# Editing a minibinder against a putative phage cell wall peptidase

The target is a putative NlpC/P60 family phage cell wall peptidase from Negativicutes, possibly one domain of it.

Target sequence: MKRQDIVIEAKKWLGTKWQHQASLKQVACDCVGLVRGVYCELTGIDVDIDIDYPATWHLFKKEERLYAEAKRHMVEIRKDEARPGDVLVFGFYDHPASHVGILTSPDTFIHSYQDIGQVIETRLDDAWKKRLRFAFSYPGVLG

Starting binder sequence: NKILRRNFRVIKDFFKSIDKKYRKYPDGKYRPRFIQLKFGYEYLKRNRKRFLKAFPEPEREYFEKLLKKMAKFLKKLEKKIKKNQ

Structure prediction before any mutation:
């Protein structure tokens, strides 16, 4: 699959309501549900994520559960080498990483953000860059 | 099939929530919820064979009845939205 295909598909999810553990385009999804759903739409592969996502991700200081699950399914890259179509993994304060999004341009990403209640495209500003912990490429991406 | 069952439950619960709200407030603004429900309905239709294969017989009947109810509700809601234009 091409990087442009990932970006185009991610944009089709804009406005999808936030809902914990959902992954249904224009119905509901959480942050992981967006990343999984984009892959499923492009490949037909339903990835079975074995993570229990409590609403209190940020309270699990010593467990990088989201990172470990991402590493099982995707190719880790340096975060300063992420390109459009790559997956960005964010953390807040000193807590383990608990949020993901899809880079759509050099300075924007799409994510299902609980604080906003829906999938939005957000500028990757200095605040979000400070939150960026890890980056991954989808398996089989070209470029 | 765990993913299919979860997706079915999400769409079913969403439909029941909208149906309940519509019964209380039939003159509300439902255009965004109509669009969401239409996408959920189309997902169930597109994957109908997969759901029927994954479900035992009592759940197959329930799945088919839900699709029919959703189709009728979507038609009703669409007419209401068009009248309010």
């Amino acid at each position: 699959m091409k990087r442009q295909d990932i970006v185009i598909e991610a944009k089709k999810w804009l406005g999808t309501k936030w809902q914990h553990q959902a992954s249904l385009k224009q119905v509901a999804c959480d942050c992981v549900g967006l990343v999984r759903g984009v892959y499923c739409e492009l490949t037909g592969i339903d990835v079975d994520i074995d993570i229990d996502y409590p609403a209190t991700w940020h309270l699990f200081k010593k467990e990088e559960r989201l990172y470990a699950e991402a590493k099982r399914h995707m190719v880790e890259i340096r975060k300063d080498e992420a390109r459009p179509g790559d997956v960005l993994v964010f953390g807040f304060y000193d807590h383990p990483a608990s949020h993901v999004g899809i880079l759509t341009s050099p300075d924007t990403f799409i994510h299902s953000y609980q604080d906003i209640g829906q999938v939005i495209e957000t500028r990757l500003d200095d605040a979000w860059k400070k939150r960026l912990r890890f980056a991954f490429s989808y398996p089989g991406v070209l470029g | 099939n765990k993913i299919l069952r979860r997706n079915f439950r999400v769409i079913k619960d969403f439909f029941k929530s909208i149906d309940k709200k519509y019964r209380k407030y039939p003159d509300g603004k439902y255009r965004p919820r109509f669009i969401q429900l239409k996408f959920g309905y189309e997902y169930l239709k597109r994957n109908r064979k997969r759901f029927l294969k994954a479900f035992p017989e009592p759940e197959r009947e329930y799945f088919e009845k839900l699709l029919k109810k959703m189709a009728k509700f979507l038609k009703k809601l669409e007419k209401k939205i068009k009248k309010n234009q």

All structures and binding changes described here are computed predictions, and none has been confirmed by measurement.

1. The first mutant changes R to F at position 6, in the binder's first helix. The starting design has no reliably modelled placement, so R6 has no contacts to describe. Predicted binding is improved, and the mutant becomes the current lead. F6 rests against the target's Q21, A22 and I51, which suggests that this patch suits a nonpolar side chain better than a charged one.

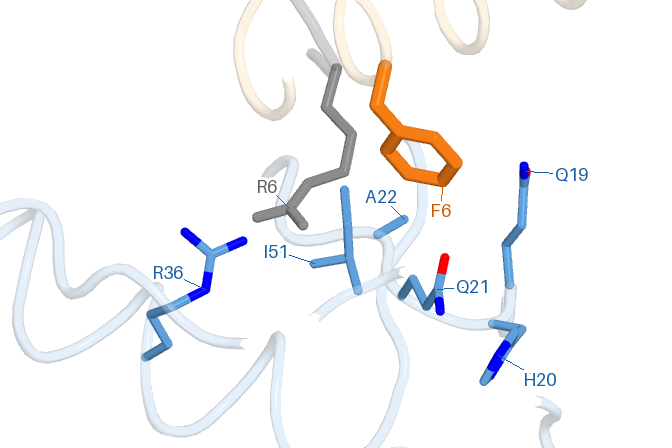
R to F at position 6 near target Q21, A22 and I51, with the old side chain in gray, the new one in orange and target residues in blue. Throughout, dashed lines are the polar contacts of just the one model drawn; the discussion ignores those that don't recur across predictions.

2. The next edit is F to Y at position 39, in the second helix, where F39 lies against target K25 and Q26. Predicted binding is essentially unchanged, and F39 stays. Tyrosine touches the same residues, so its hydroxyl seems to add little. A like-charge approach between binder R33 and target K17 disappears, without evident benefit.

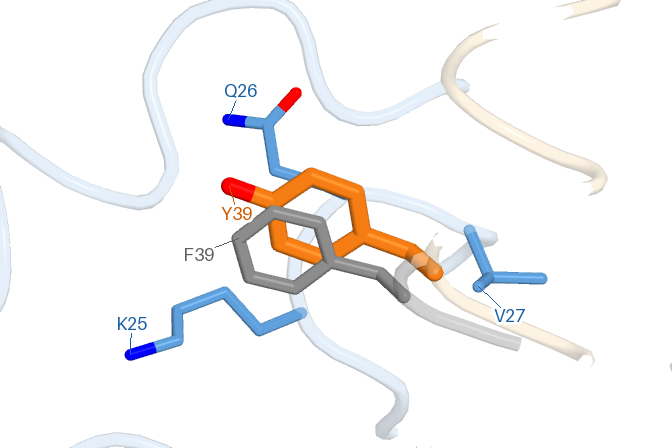
F to Y at position 39, beside target K25, Q26 and V27.

3. In the first helix, I3 leans on target D48, and this mutant changes I to P at position 3. The modelled interface deteriorates sharply, so the edit is dropped. The binder can no longer be placed with confidence. Proline offers less packing surface and constrains the backbone, either of which could unsettle this end of the helix.

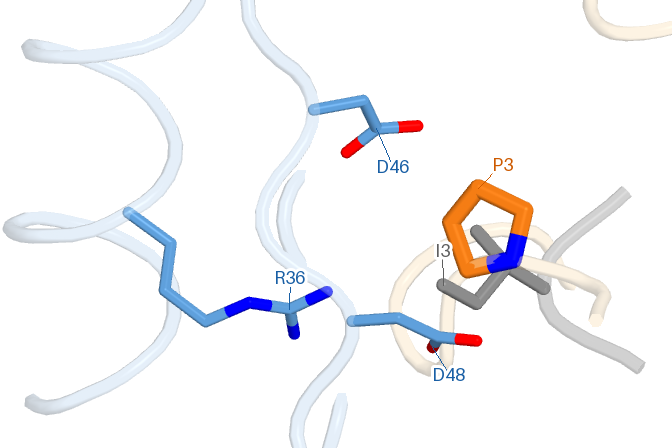
I to P at position 3, near target R36, D46 and D48.

4. The edit K to E at position 2 reverses the charge of a first-helix residue that only grazes target I51. The mutant comes out far behind in the prediction and is discarded. Its placement is uncertain. The faint original contact hardly explains this, but target D52 is nearby and may repel a glutamate.

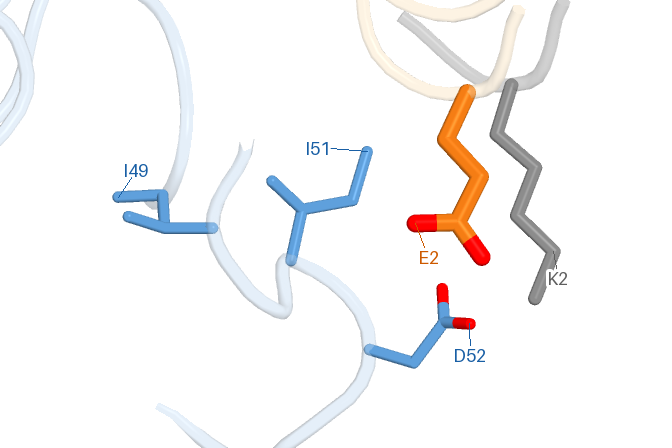
K to E at position 2, laid onto the earlier design's pose near target I49, I51 and D52.

5. This mutant changes Q to R at position 36, in the second helix. Binder Q36 touches target V27 and hydrogen bonds to its backbone. The modelled interface improves, making this the current lead. Arginine keeps those interactions and also lies along target K17, while binder R33 no longer sits close to that lysine. Since both R and K are positive, the gain probably comes from the longer side chain's packing.

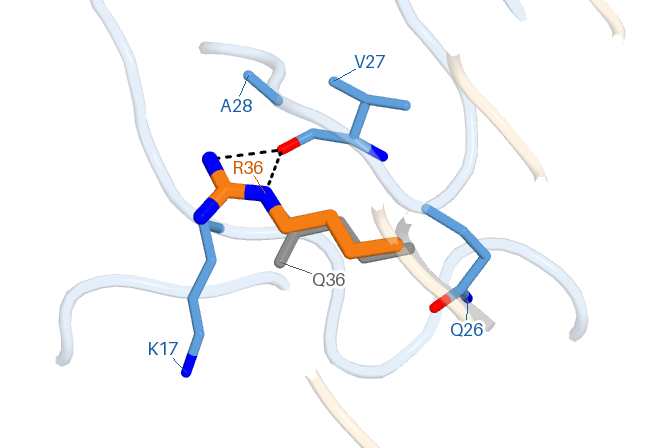
Q to R at position 36, among target K17, Q26, V27 and A28.

6. Back in the first helix, the edit is N to Q at position 7, where N7 rests on target L24. Predicted binding is greatly reduced, and the current lead keeps N7. No dependable binding arrangement emerges. The amide chemistry is the same, so the extra length may be hard to accommodate in this design, though the contacts do not show why.

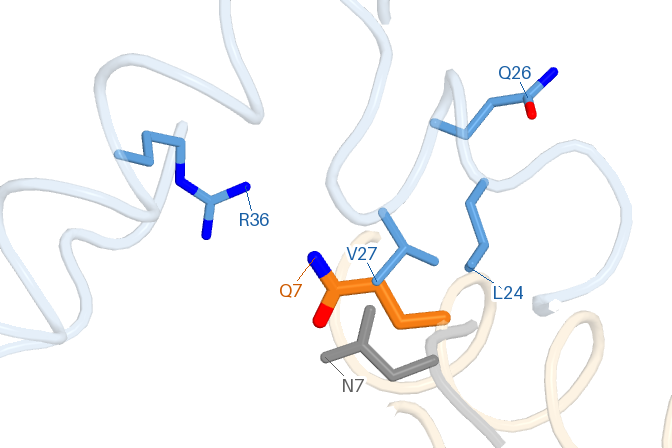
N to Q at position 7, with target L24, Q26, V27 and R36.

7. Binder V10, a turn further along, sits against target Q19 and L24. With V to N at position 10, the mutant falls far behind in the prediction and is set aside. The model cannot settle on a placement. A polar amide is likely a poor substitute for valine against the nonpolar L24.

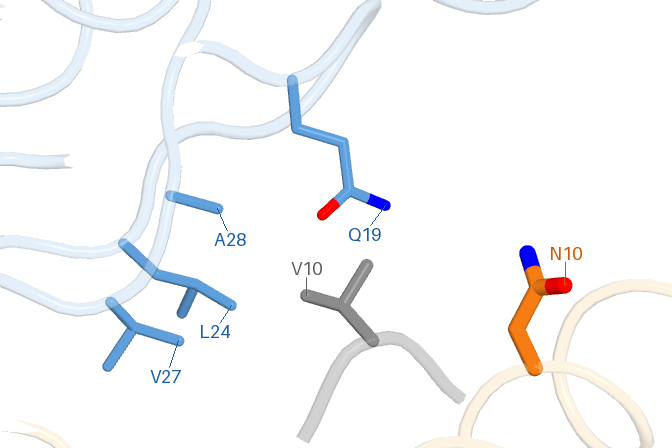
V to N at position 10, laid onto the earlier design's pose near target Q19 and L24.

8. The edit K to E at position 2 is now made on the lead carrying R36, in which binder K2 forms a salt bridge with target D52. Predicted binding drops steeply, so K2 stays. The complex again lacks a reliable arrangement. Turning an attractive charge pair into a repulsive one is the likely cause.

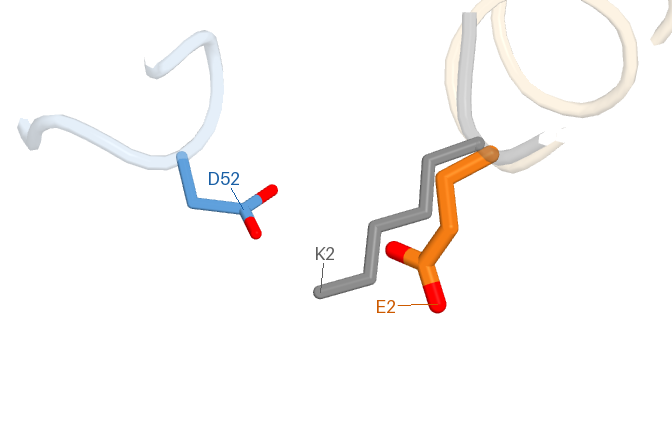
K to E at position 2, laid onto the earlier design's pose beside target D52.

9. This mutant changes F to I at position 6, where the ring touches target Q21 and A22. It comes out ahead in the prediction and becomes the current lead. I6 itself touches only Q21, but binder I3 now meets target R36, and binder N7 hydrogen bonds to the backbone of target S23. The smaller nonpolar side chain may let the helix settle more snugly.

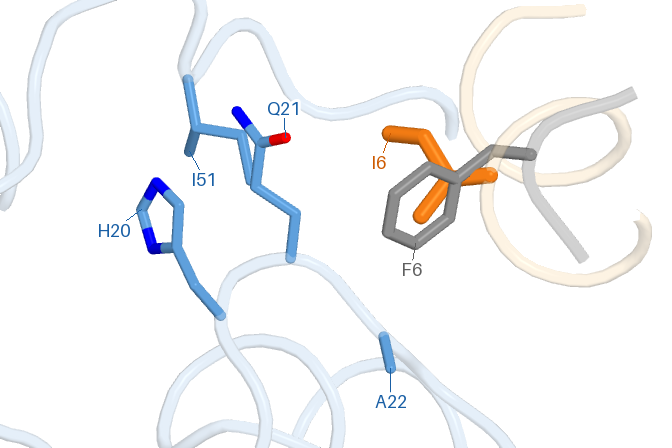
F to I at position 6, with target H20, Q21, A22 and I51.

10. The edit F to L at position 39 replaces a ring that now rests on target Q26. The modelled interface deteriorates badly, and F39 is retained. Leucine still touches Q26, but the salt bridge between binder R46 and target E41 is lost. Because tyrosine was tolerated here, an aromatic ring may help hold the second helix in position.

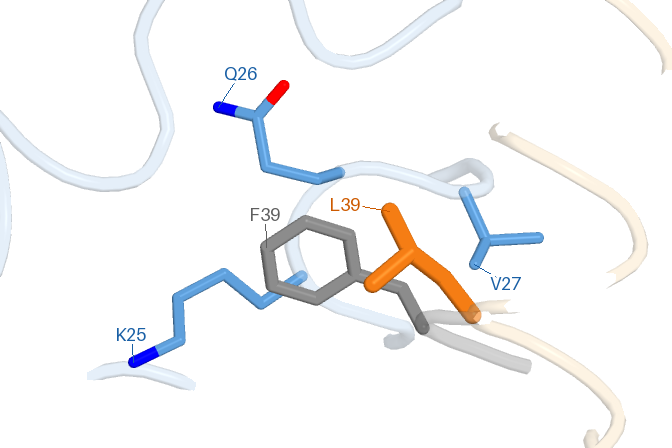
F to L at position 39, beside target K25, Q26 and V27.

11. In the first helix, I11 lies against target L24. The mutant with I to Y at position 11 comes out far behind in the prediction and is not kept. Its position on the target is unresolved. Binder residues 7 and 10 also gather around L24, so there may be no room for a large ring.

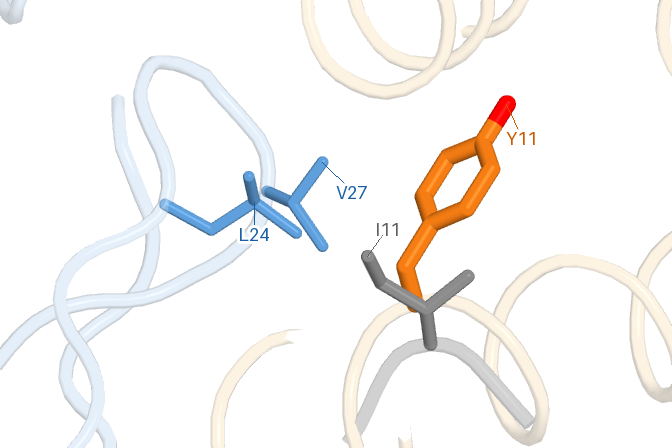
I to Y at position 11, near target L24 and V27.

12. The edit N to S at position 1 alters the binder's opening loop residue, which just brushes target D48. Predicted binding is greatly reduced, so N1 remains. The mutant has no trustworthy placement, and so slight a contact does not explain a loss this large.

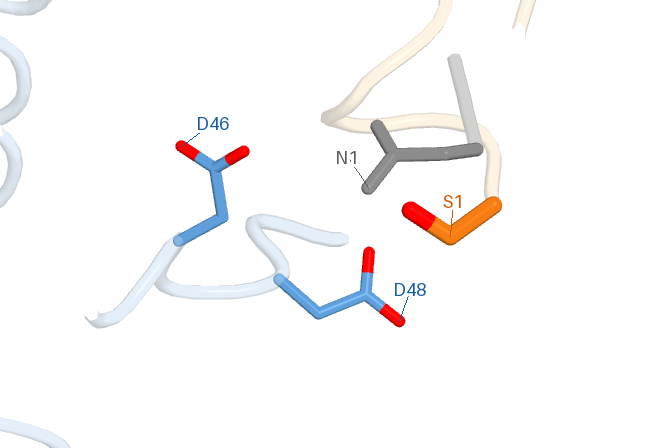
N to S at position 1, near target D46 and D48.

13. This mutant changes R to Q at position 36, restoring the original residue. Binder R36 lies along target K17 and hydrogen bonds to the backbone of target V27. The modelled interface deteriorates severely, and arginine stays. Glutamine only skims target K17, Q26 and V27, without the hydrogen bond. Arginine's longer reach appears useful with either F or I at position 6.

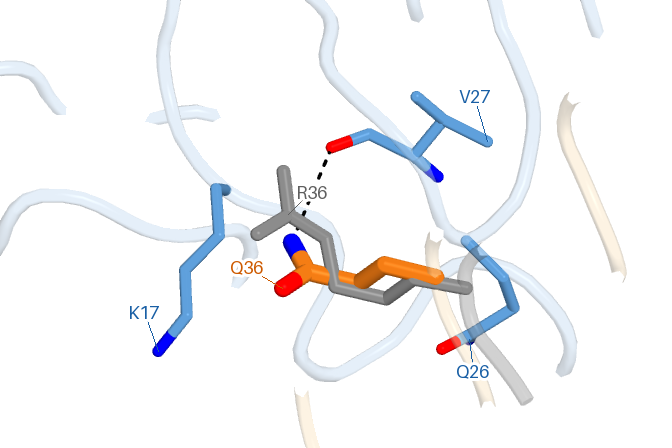
R to Q at position 36, with target K17, Q26 and V27.

14. The edit N to Q at position 7 is made on the lead carrying I6. Here binder N7 touches target L24 and hydrogen bonds to the backbone of target S23. Predicted binding is improved, and this mutant becomes the current lead. Q7 hydrogen bonds to the backbones of target Q21 and S23 while nestling against A22, S23 and L24. Binder I3 also gains contact with target D48, and binder V10 with target A22. This differs from mutant 6 only in having I rather than F at position 6, so the smaller neighbor plausibly lets glutamine reach the target loop.

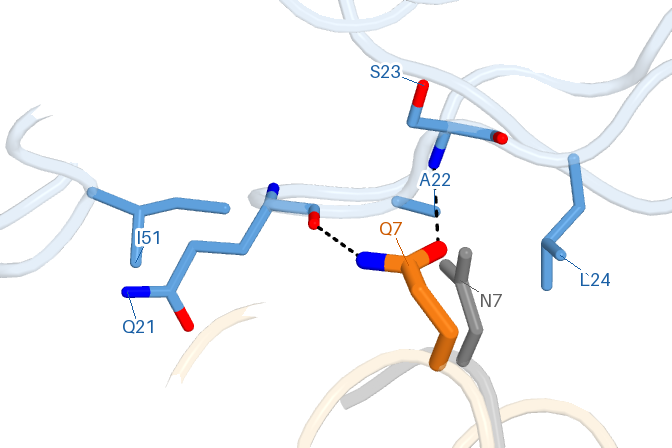
N to Q at position 7, with target Q21, A22, S23 and L24.

15. The edit E to K at position 61 reverses a charge in the third helix, at a residue with no consistent target contact. Predicted binding is about the same, and E61 is kept. Lysine finds no steady partner either, probably because this position lies away from the interface.

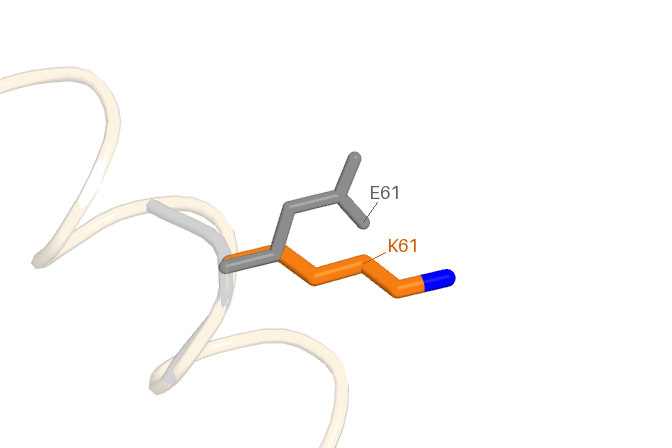
E to K at position 61, with no target residue close enough to be drawn.

16. This mutant changes I to E at position 6, where isoleucine now sits against target Q21 and I51. It comes out far behind in the prediction, so I6 stays. The binder loses its well-defined placement. Both charged residues seen here, R and E, fare worse than the nonpolar ones, suggesting that this patch disfavors charge of either sign.

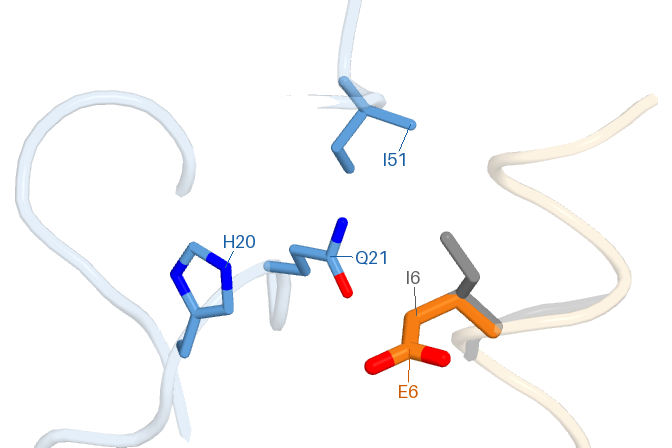
I to E at position 6, laid onto the earlier design's pose near target H20, Q21 and I51.

The best design overall is mutant 14, which differs from the start by R to I at position 6, N to Q at position 7 and Q to R at position 36. It comes out far ahead of the start in the prediction, with a confidently modelled interface.

Final binder sequence: NKILRIQFRVIKDFFKSIDKKYRKYPDGKYRPRFIRLKFGYEYLKRNRKRFLKAFPEPEREYFEKLLKKMAKFLKKLEKKIKKNQ

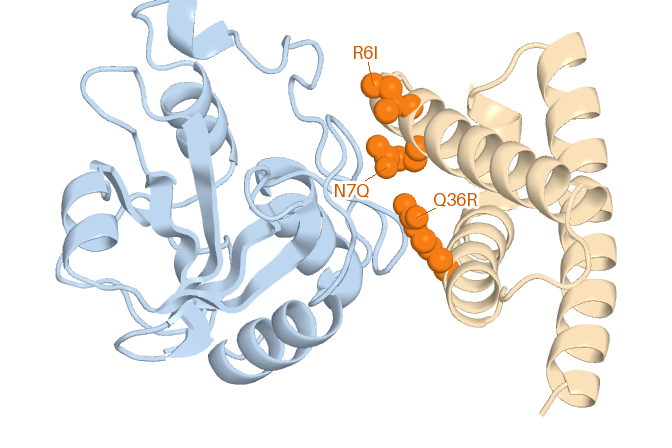
The whole final complex, with the target in pale blue, the binder in pale orange and side chains that differ from the start as orange spheres.

For this target, the predictions favor a first helix with aliphatic side chains facing the target's loops. Binder I3 meets target R36, D48 and I51, and binder I6 meets Q21 and I51. Binder V10 and I11, with Y43 from the second helix, surround target L24. Glutamine at position 7 bonds to the target backbone at Q21 and S23, but is favored beside I6 and not beside F6.

In the second helix, the predictions favor arginine at position 36, against target K17 and V27, and an aromatic ring at position 39, against target Q26. Positive binder residues pair with target acids: K2 with D52, R46 with E41, and R50 with D46. R50 also hydrogen bonds to the backbone of target G44, although positions 43, 46 and 50 were never varied.

The predictions disfavor glutamate at position 2, proline at 3, a charge at 6, asparagine at 10, tyrosine at 11, glutamine at 36 and leucine at 39. Serine at position 1 is also disfavored, for reasons the contacts leave unclear.